User: Here is the target, a bacterial DeoR-type helix-turn-helix domain: MGLQAEKLAERLCQCVILLCQDHTLTTAVLCARFGISERTAQRDLSRLARITEQNRPGHYRLSPLLRQTFR
And here is the starting antibody Fv: VH: EVQLVESGGGLVQPGGSLRLSCAASGYSLDDYSQHWVRQAPGKGLEWVGMINVKYDGTRFNPNFKDRFTISADTSKNTAYLQMNSLRAEDTAVYYCATESNEILVFSYWGQGTLVTVSS VL: DIQMTQSPSSLSASVGDRVTITCKSSQSLYSSVNGKNLLAWYQQKPGKAPKLLIYWASTLQSGVPSRFSGSGSGTDFTLTISSLQPEDFATYYCQQSYNGLWTFGQGTKVEIK

The predicted pose of the binder on its target:
């Protein structure tokens, strides 16, 4: 339980860092970078929905409001 | 100095199982992904799968679905490839390779270990 | 899935020749996260493990002679050996690392004419 939660937190932190660096995330990026399944990558991205937008299907970037805040 | 040493290859009958080891030195398995790549005699390179300990990830070439598993023992700095239900077409030299998670290429390779699946 | 196609499958050349090997992917390999095309080239001699030559399509690995170069973007990539040396007779593989499936091309064998 705690170890799995720690690994999830580490992946989500890295995703937030990448988003704040103005990168666009996809399941392919997460699969290659973390070695996780496509289903897990999609779940990770879905957990970030409150801070992201899809500028096209499957392509996640930091929401416009938050980009202004971290610019 | 980075070194990867594969072991555990040998002759095995069809339907059998074999566990290969990749002992790493010069870096921690916590920091880099470990990959398995095989090469049948006279054939090209084929990616088998990988483990990323830091992010709790494993991935496999779909051609090996359900027959192979990959694990690691970080206290021994060693990765493992468990191969089950072996077939003659699994006869190959098996390499382990280390990949930087940011560059995504295989910078360091072991010497390979031969697996022969034959009656 | 991303398919990788190399050409030619084999070639014969003399020492001093300029050699060009191509690799084509079924999808773009450009990653905005890396700012690079996620394509690598490896050299393999008989009985030996592969050796990384080029990563990110055009970045030369440390210790690799400058006669090796890589070019291309998106789906079309080229490995060039500007002046072939005796030690360059080997098999060359391209590899994509874009989508979490590390797919190799089928290889190009470079032989002495």
């Amino acid at each position: 339980m705690g170890l799995q939660a720690e690994k999830l937190a580490e992946r989500l932190c890295q995703c937030v860092i990448l988003l704040c660096q103005d990168h666009t995330l996809t399941t392919a990026v997460l699969c290659a970078r973390f070695g996780i399944s496509e289903r897990t990558a999609q779940r990770d991205l879905s957990r970030l929905a409150r801070i992201t937008e899809q500028n096209r299907p499957g392509h996640y970037r930091l929401s416009p409001l938050l980009r202004q805040t971290f610019r | 100095e980075v070194q990867l040493v594969e072991s555990g290859g040998g002759l095995v009958q069809p339907g059998g199982s074999l566990r290969l080891s990749c002992a790493a030195s010069g870096y921690s398995l916590d920091d880099y992904s470990q990959h398995w790549v095989r090469q049948a005699p006279g054939k090209g390179l084929e990616w088998v799968g990988m483990i990323n300990v830091k992010y709790d990830g494993t991935r496999f070439n779909p051609n090996f679905k359900d027959r192979f598993t990959i694990s690691a023992d970080t206290s021994k700095n060693t990765a493992y490839l468990q191969m089950n239900s072996l077939r003659a077409e699994d006869t190959a030299v098996y390499y382990c390779a280390t990949e930087s998670n940011e560059i995504l290429v295989f910078s360091y390779w072991g010497q390979g270990t031969l697996v022969t699946v034959s009656s | 899935d991303i398919q990788m196609t190399q050409s030619p499958s084999s070639l014969s050349a003399s020492v001093g020749d300029r050699v060009t090997i191509t690799c084509k992917s079924s999808q773009s390999l450009y990653s905005s996260v890396n700012g690079k095309n996620l394509l690598a080239w490896y050299q393999q001699k008989p009985g030996k493990a592969p050796k990384l030559l080029i990563y990110w399509a055009s970045t030369l690995q440390s210790g690799v002679p400058s006669r090796f170069s890589g070019s291309g973007s998106g789906t079309d990539f080229t490995l060039t050996i500007s002046s072939l040396q005796p030690e360059d007779f080997a098999t060359y593989y391209c590899q994509q690392s874009y989508n979490g499936l590390w797919t190799f091309g089928q290889g190009t064998k470079v032989e002495i004419k």
How does it sit?

Expert: Every structure and binding outcome here is a computed prediction, not a measurement. Numbering runs sequentially along each chain.

CDR-H2 makes most of the contact. Heavy-chain Y55 lies against target E10, R11, Q14 and F34, while heavy-chain R59 reaches the target's G35–I36 loop and forms a salt bridge with E38. Heavy-chain L104 and light-chain W102 meet target A32, and light-chain V33 rests against target H23 and V29.

User: For the first trial, say what heavy-chain Y55F + light-chain S32K does to the interaction.

Expert: It is predicted to loosen it, so the starting design remains the template. Heavy-chain F55 keeps the tyrosine's packing, but its backbone no longer hydrogen-bonds to target R11. Light-chain K32 brings positive charge near target R56. Either could be the cost.

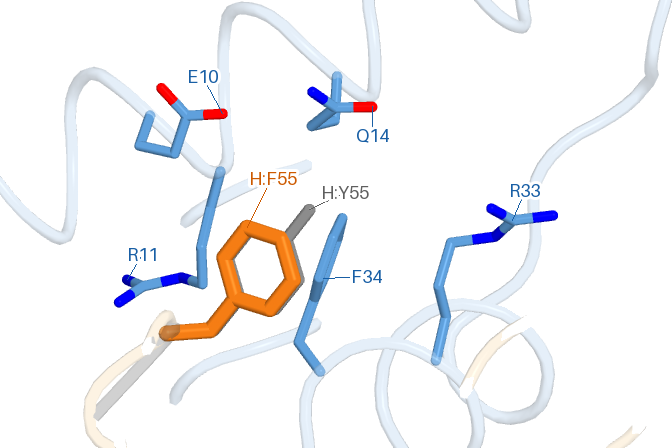
Heavy-chain Y55F near target E10, R11, Q14 and F34, with the old side chain gray, the new one orange and target residues blue. In every panel, a dashed line is a polar contact in that particular model; the description keeps to bonds found in a majority of the models.

User: How does heavy-chain M50Y + Y55D + R59N with light-chain Y98M look for binding?

Expert: Very poor: predicted binding deteriorates sharply, and the antibody cannot be placed reliably. Removing both the heavy-chain Y55 ring and the R59 charge is a plausible cause, though no substitution is isolated.

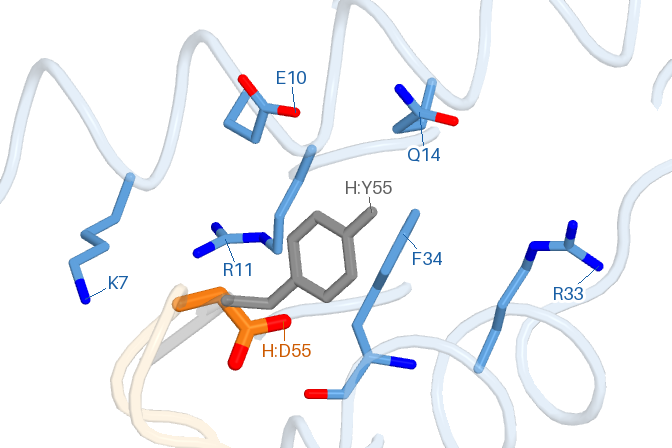
Heavy-chain Y55D, overlaid on the earlier pose, near target E10, R11, Q14 and F34.

User: In what direction, if any, would heavy-chain T58L + S100K move binding?

Expert: Upward, by prediction, making this the template. Heavy-chain L58 keeps threonine's backbone-to-backbone hydrogen bond with target G35, position 100 stays clear of the target, and heavy-chain N52 loses contact with target F34. These contacts don't explain the gain.

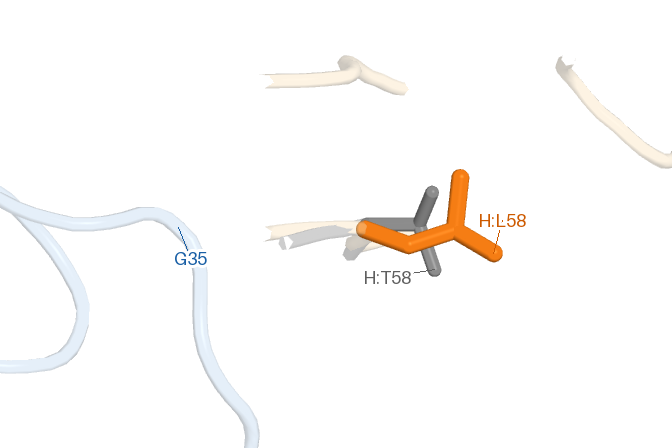
Heavy-chain T58L beside target G35.

User: True or false: heavy-chain L58Y + E99R would outperform the template.

Expert: False, it is expected to underperform. The bond to target G35 survives, and heavy-chain R99 adds hydrogen bonds to the backbone of target A32 and R33, where glutamate only grazed A32. Extra bonds evidently don't guarantee a better prediction.

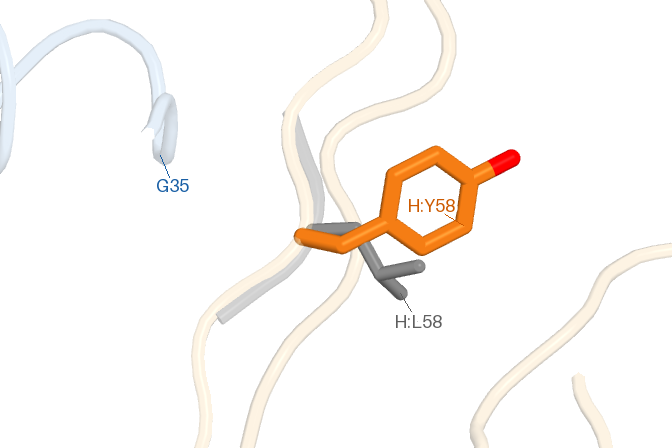
Heavy-chain L58Y beside target G35.

User: Does heavy-chain K54R + K100Y with light-chain N37Y + N99D bind more tightly or more loosely?

Expert: Neither; it is modelled to bind about as well, and the template stays. Heavy-chain R54 turns a faint contact with target E10 into a salt bridge, with no net benefit. The other substituted positions have little or no target contact.

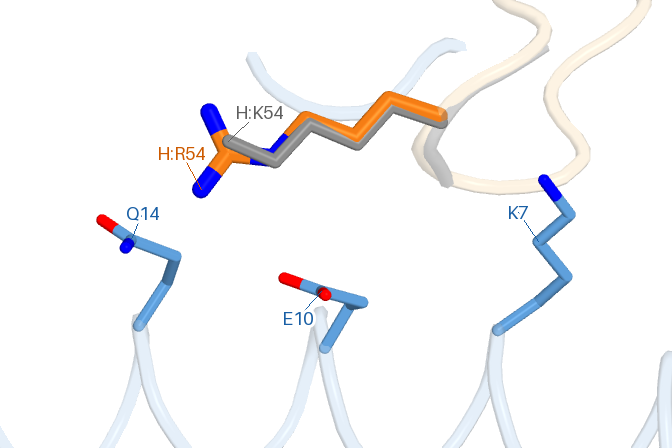
Heavy-chain K54R near target K7, E10 and Q14.

User: Does heavy-chain R59I + E102R with light-chain S32G + G100A lose affinity?

Expert: Yes, predicted affinity falls steeply, and no dependable arrangement emerges. In the template, heavy-chain R59 pairs with target E38, and heavy-chain E102 with target R33. Isoleucine cannot form the first salt bridge and arginine could repel R33, though the light-chain changes may also contribute.

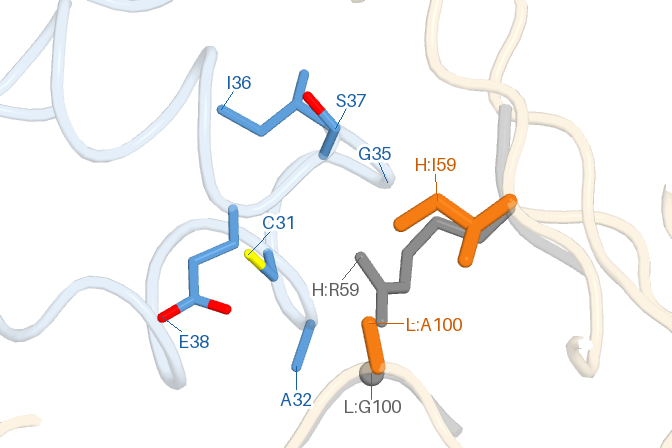
Heavy-chain R59I and light-chain G100A near target C31, A32, G35, I36 and E38.

User: What does heavy-chain E102L + L104Y with light-chain S31N + N34E do to the interaction?

Expert: It tightens the modelled interaction and becomes the template. Heavy-chain position 102 gives up its salt bridge to target R33, but light-chain E34 forms one instead. Heavy-chain Y104 extends leucine's contact with target A32 to R33, and light-chain Y98 settles against target A28. An acid and an aromatic ring both suit arginine, but the credit belongs to the group.

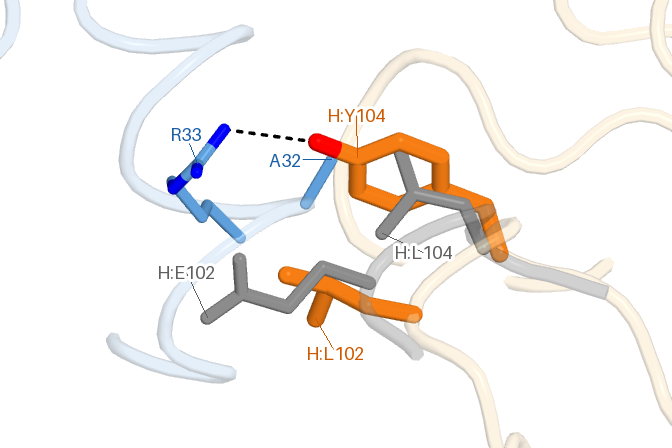
Heavy-chain L104Y and E102L near target A32 and R33.

User: How does light-chain N31R + E34A look?

Expert: Much worse for predicted binding. Light-chain R31 makes fuller contact with target V29, but A34 cannot keep the salt bridge to target R33, and light-chain Y98 loses its packing with target A28. Trading an acid for a base near R33 probably hurts.

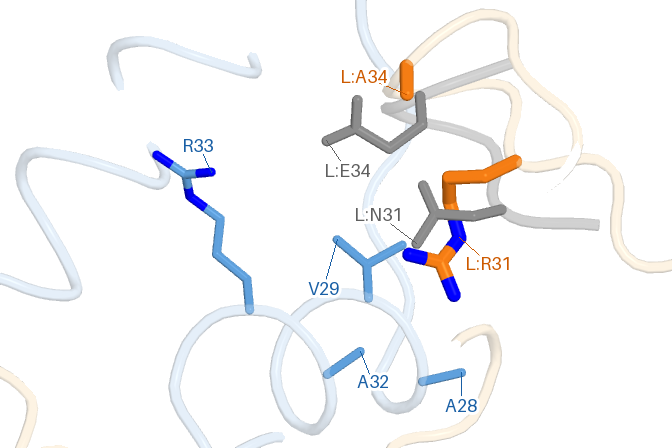
Light-chain N31R and E34A near target A28, V29, A32 and R33.

User: Which way would heavy-chain Y55Q + L102F with light-chain S32L + Y98E move binding?

Expert: Far downward in the prediction, with the antibody's position left uncertain. Glutamine lacks the broad ring that heavy-chain Y55 lays against the target, and light-chain E98 puts a charge where tyrosine met nonpolar target A28. Both are suspects.

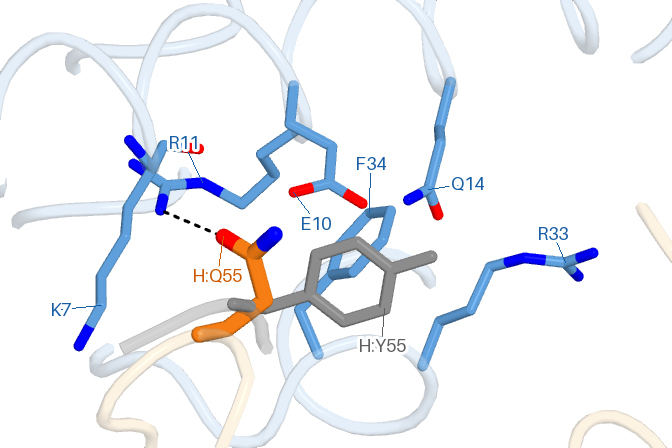
Heavy-chain Y55Q near target E10, R11, Q14 and F34.

User: True or false: heavy-chain V53I + D56H with light-chain N99F + W102F would beat the template.

Expert: False, predicted binding is weaker. Both heavy-chain positions keep their contacts with target K7, although histidine removes a negative charge beside that lysine. Light-chain F99 gains packing with target A28, while F102 loses tryptophan's slight touch on target A32. No single cause stands out.

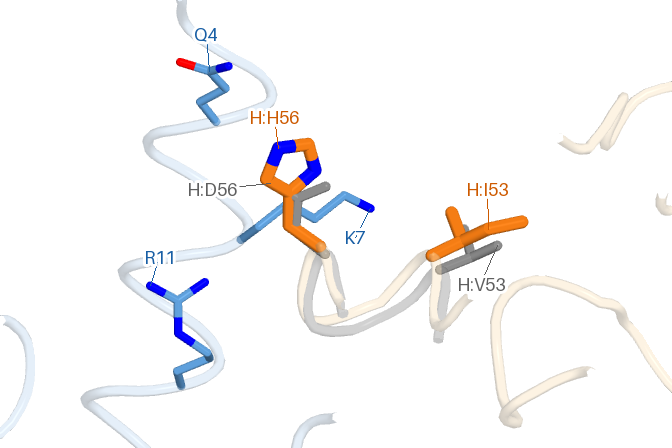
Heavy-chain D56H and V53I near target Q4, K7 and R11.

User: Is heavy-chain L102G + light-chain V33F tighter or looser?

Expert: Far looser, as computed. Light-chain F33 reaches beyond valine's partners, target H23 and V29, to L18 and R33. Meanwhile, heavy-chain Y55 loses target Q14, and light-chain S32 loses a hydrogen bond to target T24. The ring may displace the antibody, or the glycine may make CDR-H3 too flexible.

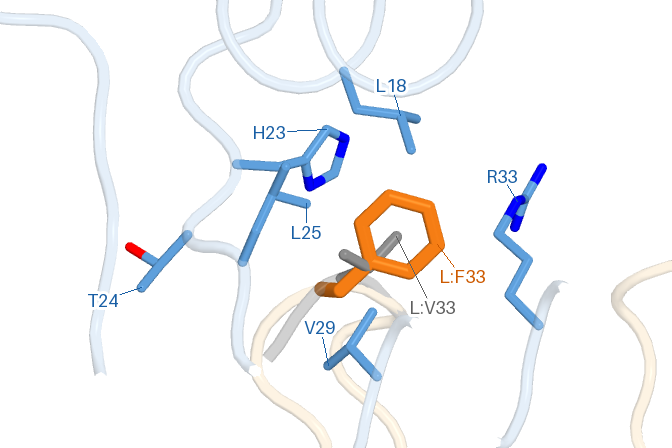
Light-chain V33F near target L18, H23, V29 and R33.

User: Does heavy-chain K54L lose affinity?

Expert: No, predicted affinity is preserved, and the template is unchanged. Leucine lies against target E10, which lysine only brushed. Together with the arginine variant, this suggests a tolerant position that needs no charge.

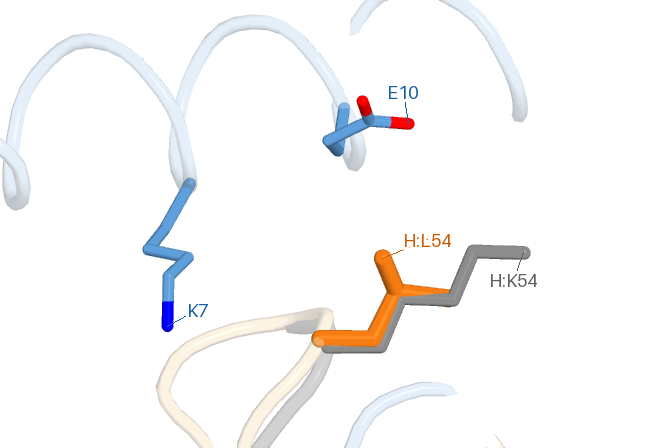
Heavy-chain K54L near target K7 and E10.

User: Say what heavy-chain Y55L + light-chain V33D does to the interaction.

Expert: It is predicted to loosen it greatly, leaving no trustworthy model of the complex. Leucine may not cover the surface that heavy-chain Y55 does, and light-chain D33 introduces charge where valine met target H23 and V29. The two effects cannot be separated.

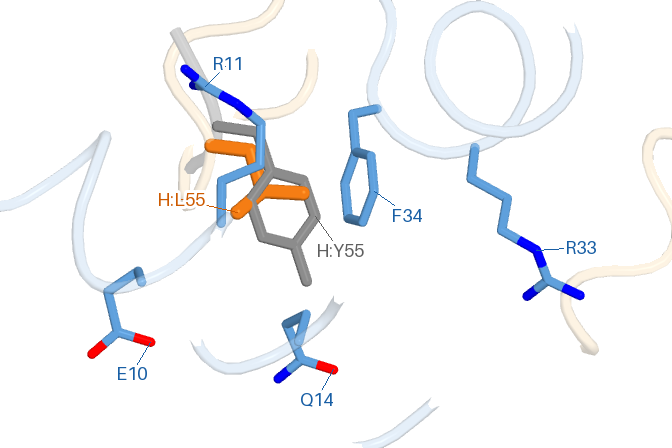
Heavy-chain Y55L near target E10, R11, Q14 and F34.

User: How does heavy-chain D56G look?

Expert: Promising: predicted binding improves, and this becomes the template. Aspartate rested against target K7, whereas glycine only skims K7 and I36, and heavy-chain Y55 loses target Q14. Since contact shrinks, the gain may come from relieved crowding or from glycine's backbone freedom in CDR-H2.

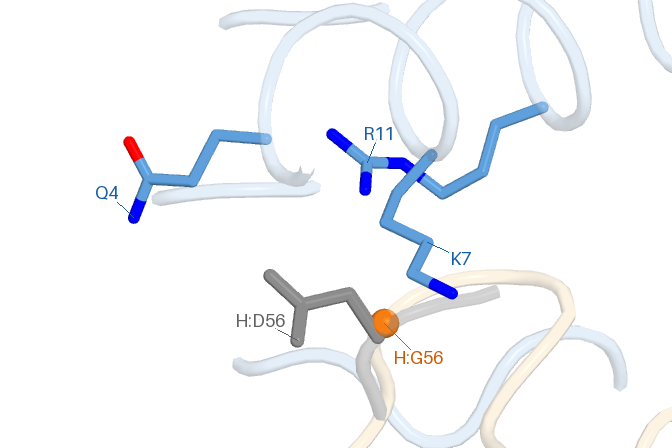
Heavy-chain D56G near target Q4, K7 and R11.

User: In what direction would heavy-chain G56Y move binding?

Expert: Downward, by prediction, even though tyrosine adds packing against target Q4 and K7. Glycine comes out ahead of both aspartate and tyrosine, so small size or flexibility seems to matter more here than contact.

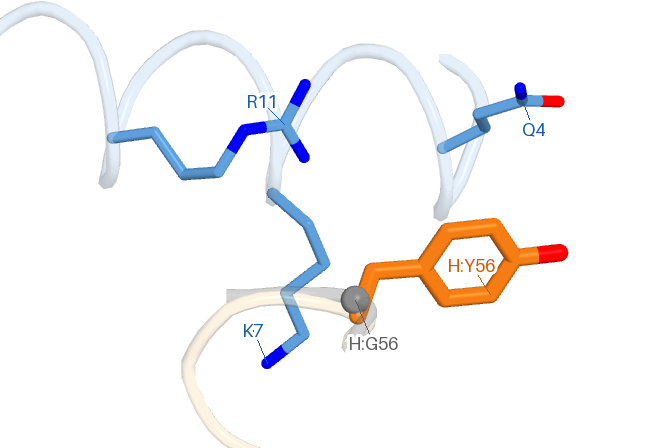
Heavy-chain G56Y near target Q4, K7 and R11.

User: True or false: heavy-chain I103W would outperform the template.

Expert: False, it is expected to fall short. Isoleucine grazed target R33, while tryptophan finds no lasting contact. Heavy-chain L102 and Y104 move against R33, but heavy-chain R59 loses its packing with target G35 and I36 and its salt bridge to E38. The bulk apparently disturbs a distant anchor.

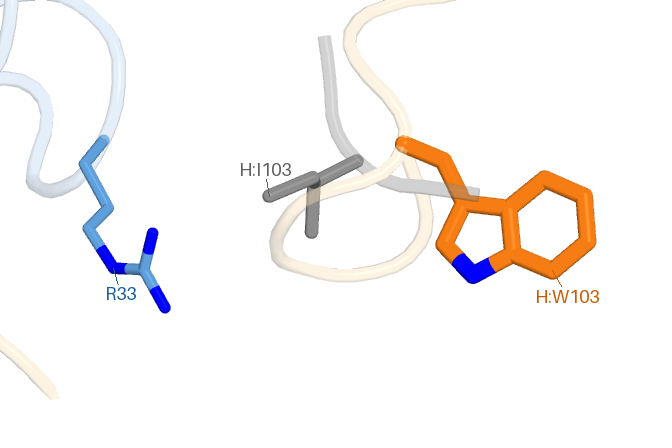
Heavy-chain I103W near target R33.

User: Which design is best overall?

Expert: The one carrying heavy-chain D56G + T58L + S100K + E102L + L104Y and light-chain S31N + N34E. Its interface is confidently modelled, and its predicted binding is far better than at the start.

Its sequence is: VH: EVQLVESGGGLVQPGGSLRLSCAASGYSLDDYSQHWVRQAPGKGLEWVGMINVKYGGLRFNPNFKDRFTISADTSKNTAYLQMNSLRAEDTAVYYCATEKNLIYVFSYWGQGTLVTVSS VL: DIQMTQSPSSLSASVGDRVTITCKSSQSLYNSVEGKNLLAWYQQKPGKAPKLLIYWASTLQSGVPSRFSGSGSGTDFTLTISSLQPEDFATYYCQQSYNGLWTFGQGTKVEIK

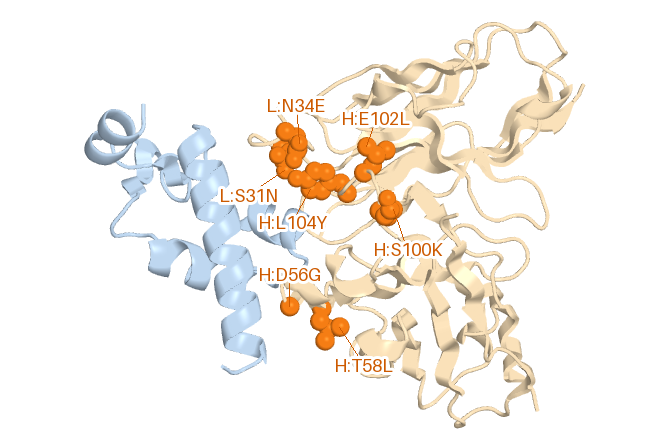
The final complex, with the target pale blue, the binder pale orange and side chains that differ from the start as orange spheres.

User: What does this target want from a binder?

Expert: The predictions favor tyrosine at heavy-chain 55, against target E10, R11 and F34, and arginine at heavy-chain 59, along target G35 to S37 and paired with E38. Backbone hydrogen bonds from heavy-chain 53 to target K7 and from heavy-chain 58 to target G35 complete that side. Glycine is preferred at heavy-chain 56, while 54 is tolerant.

Across the interface, they favor an acid for target R33, supplied by light-chain E34. The best design also has tyrosines at heavy-chain 104 and light-chain 98 over target A32 and A28, and a compact valine at light-chain 33 against target H23 and V29.

They disfavor large rings at heavy-chain 56 and 103. Less certainly, because those substitutions come in groups, they disfavor replacing heavy-chain Y55 or R59, putting bulk or charge at light-chain 33, and adding positive charge near target R33 or R56.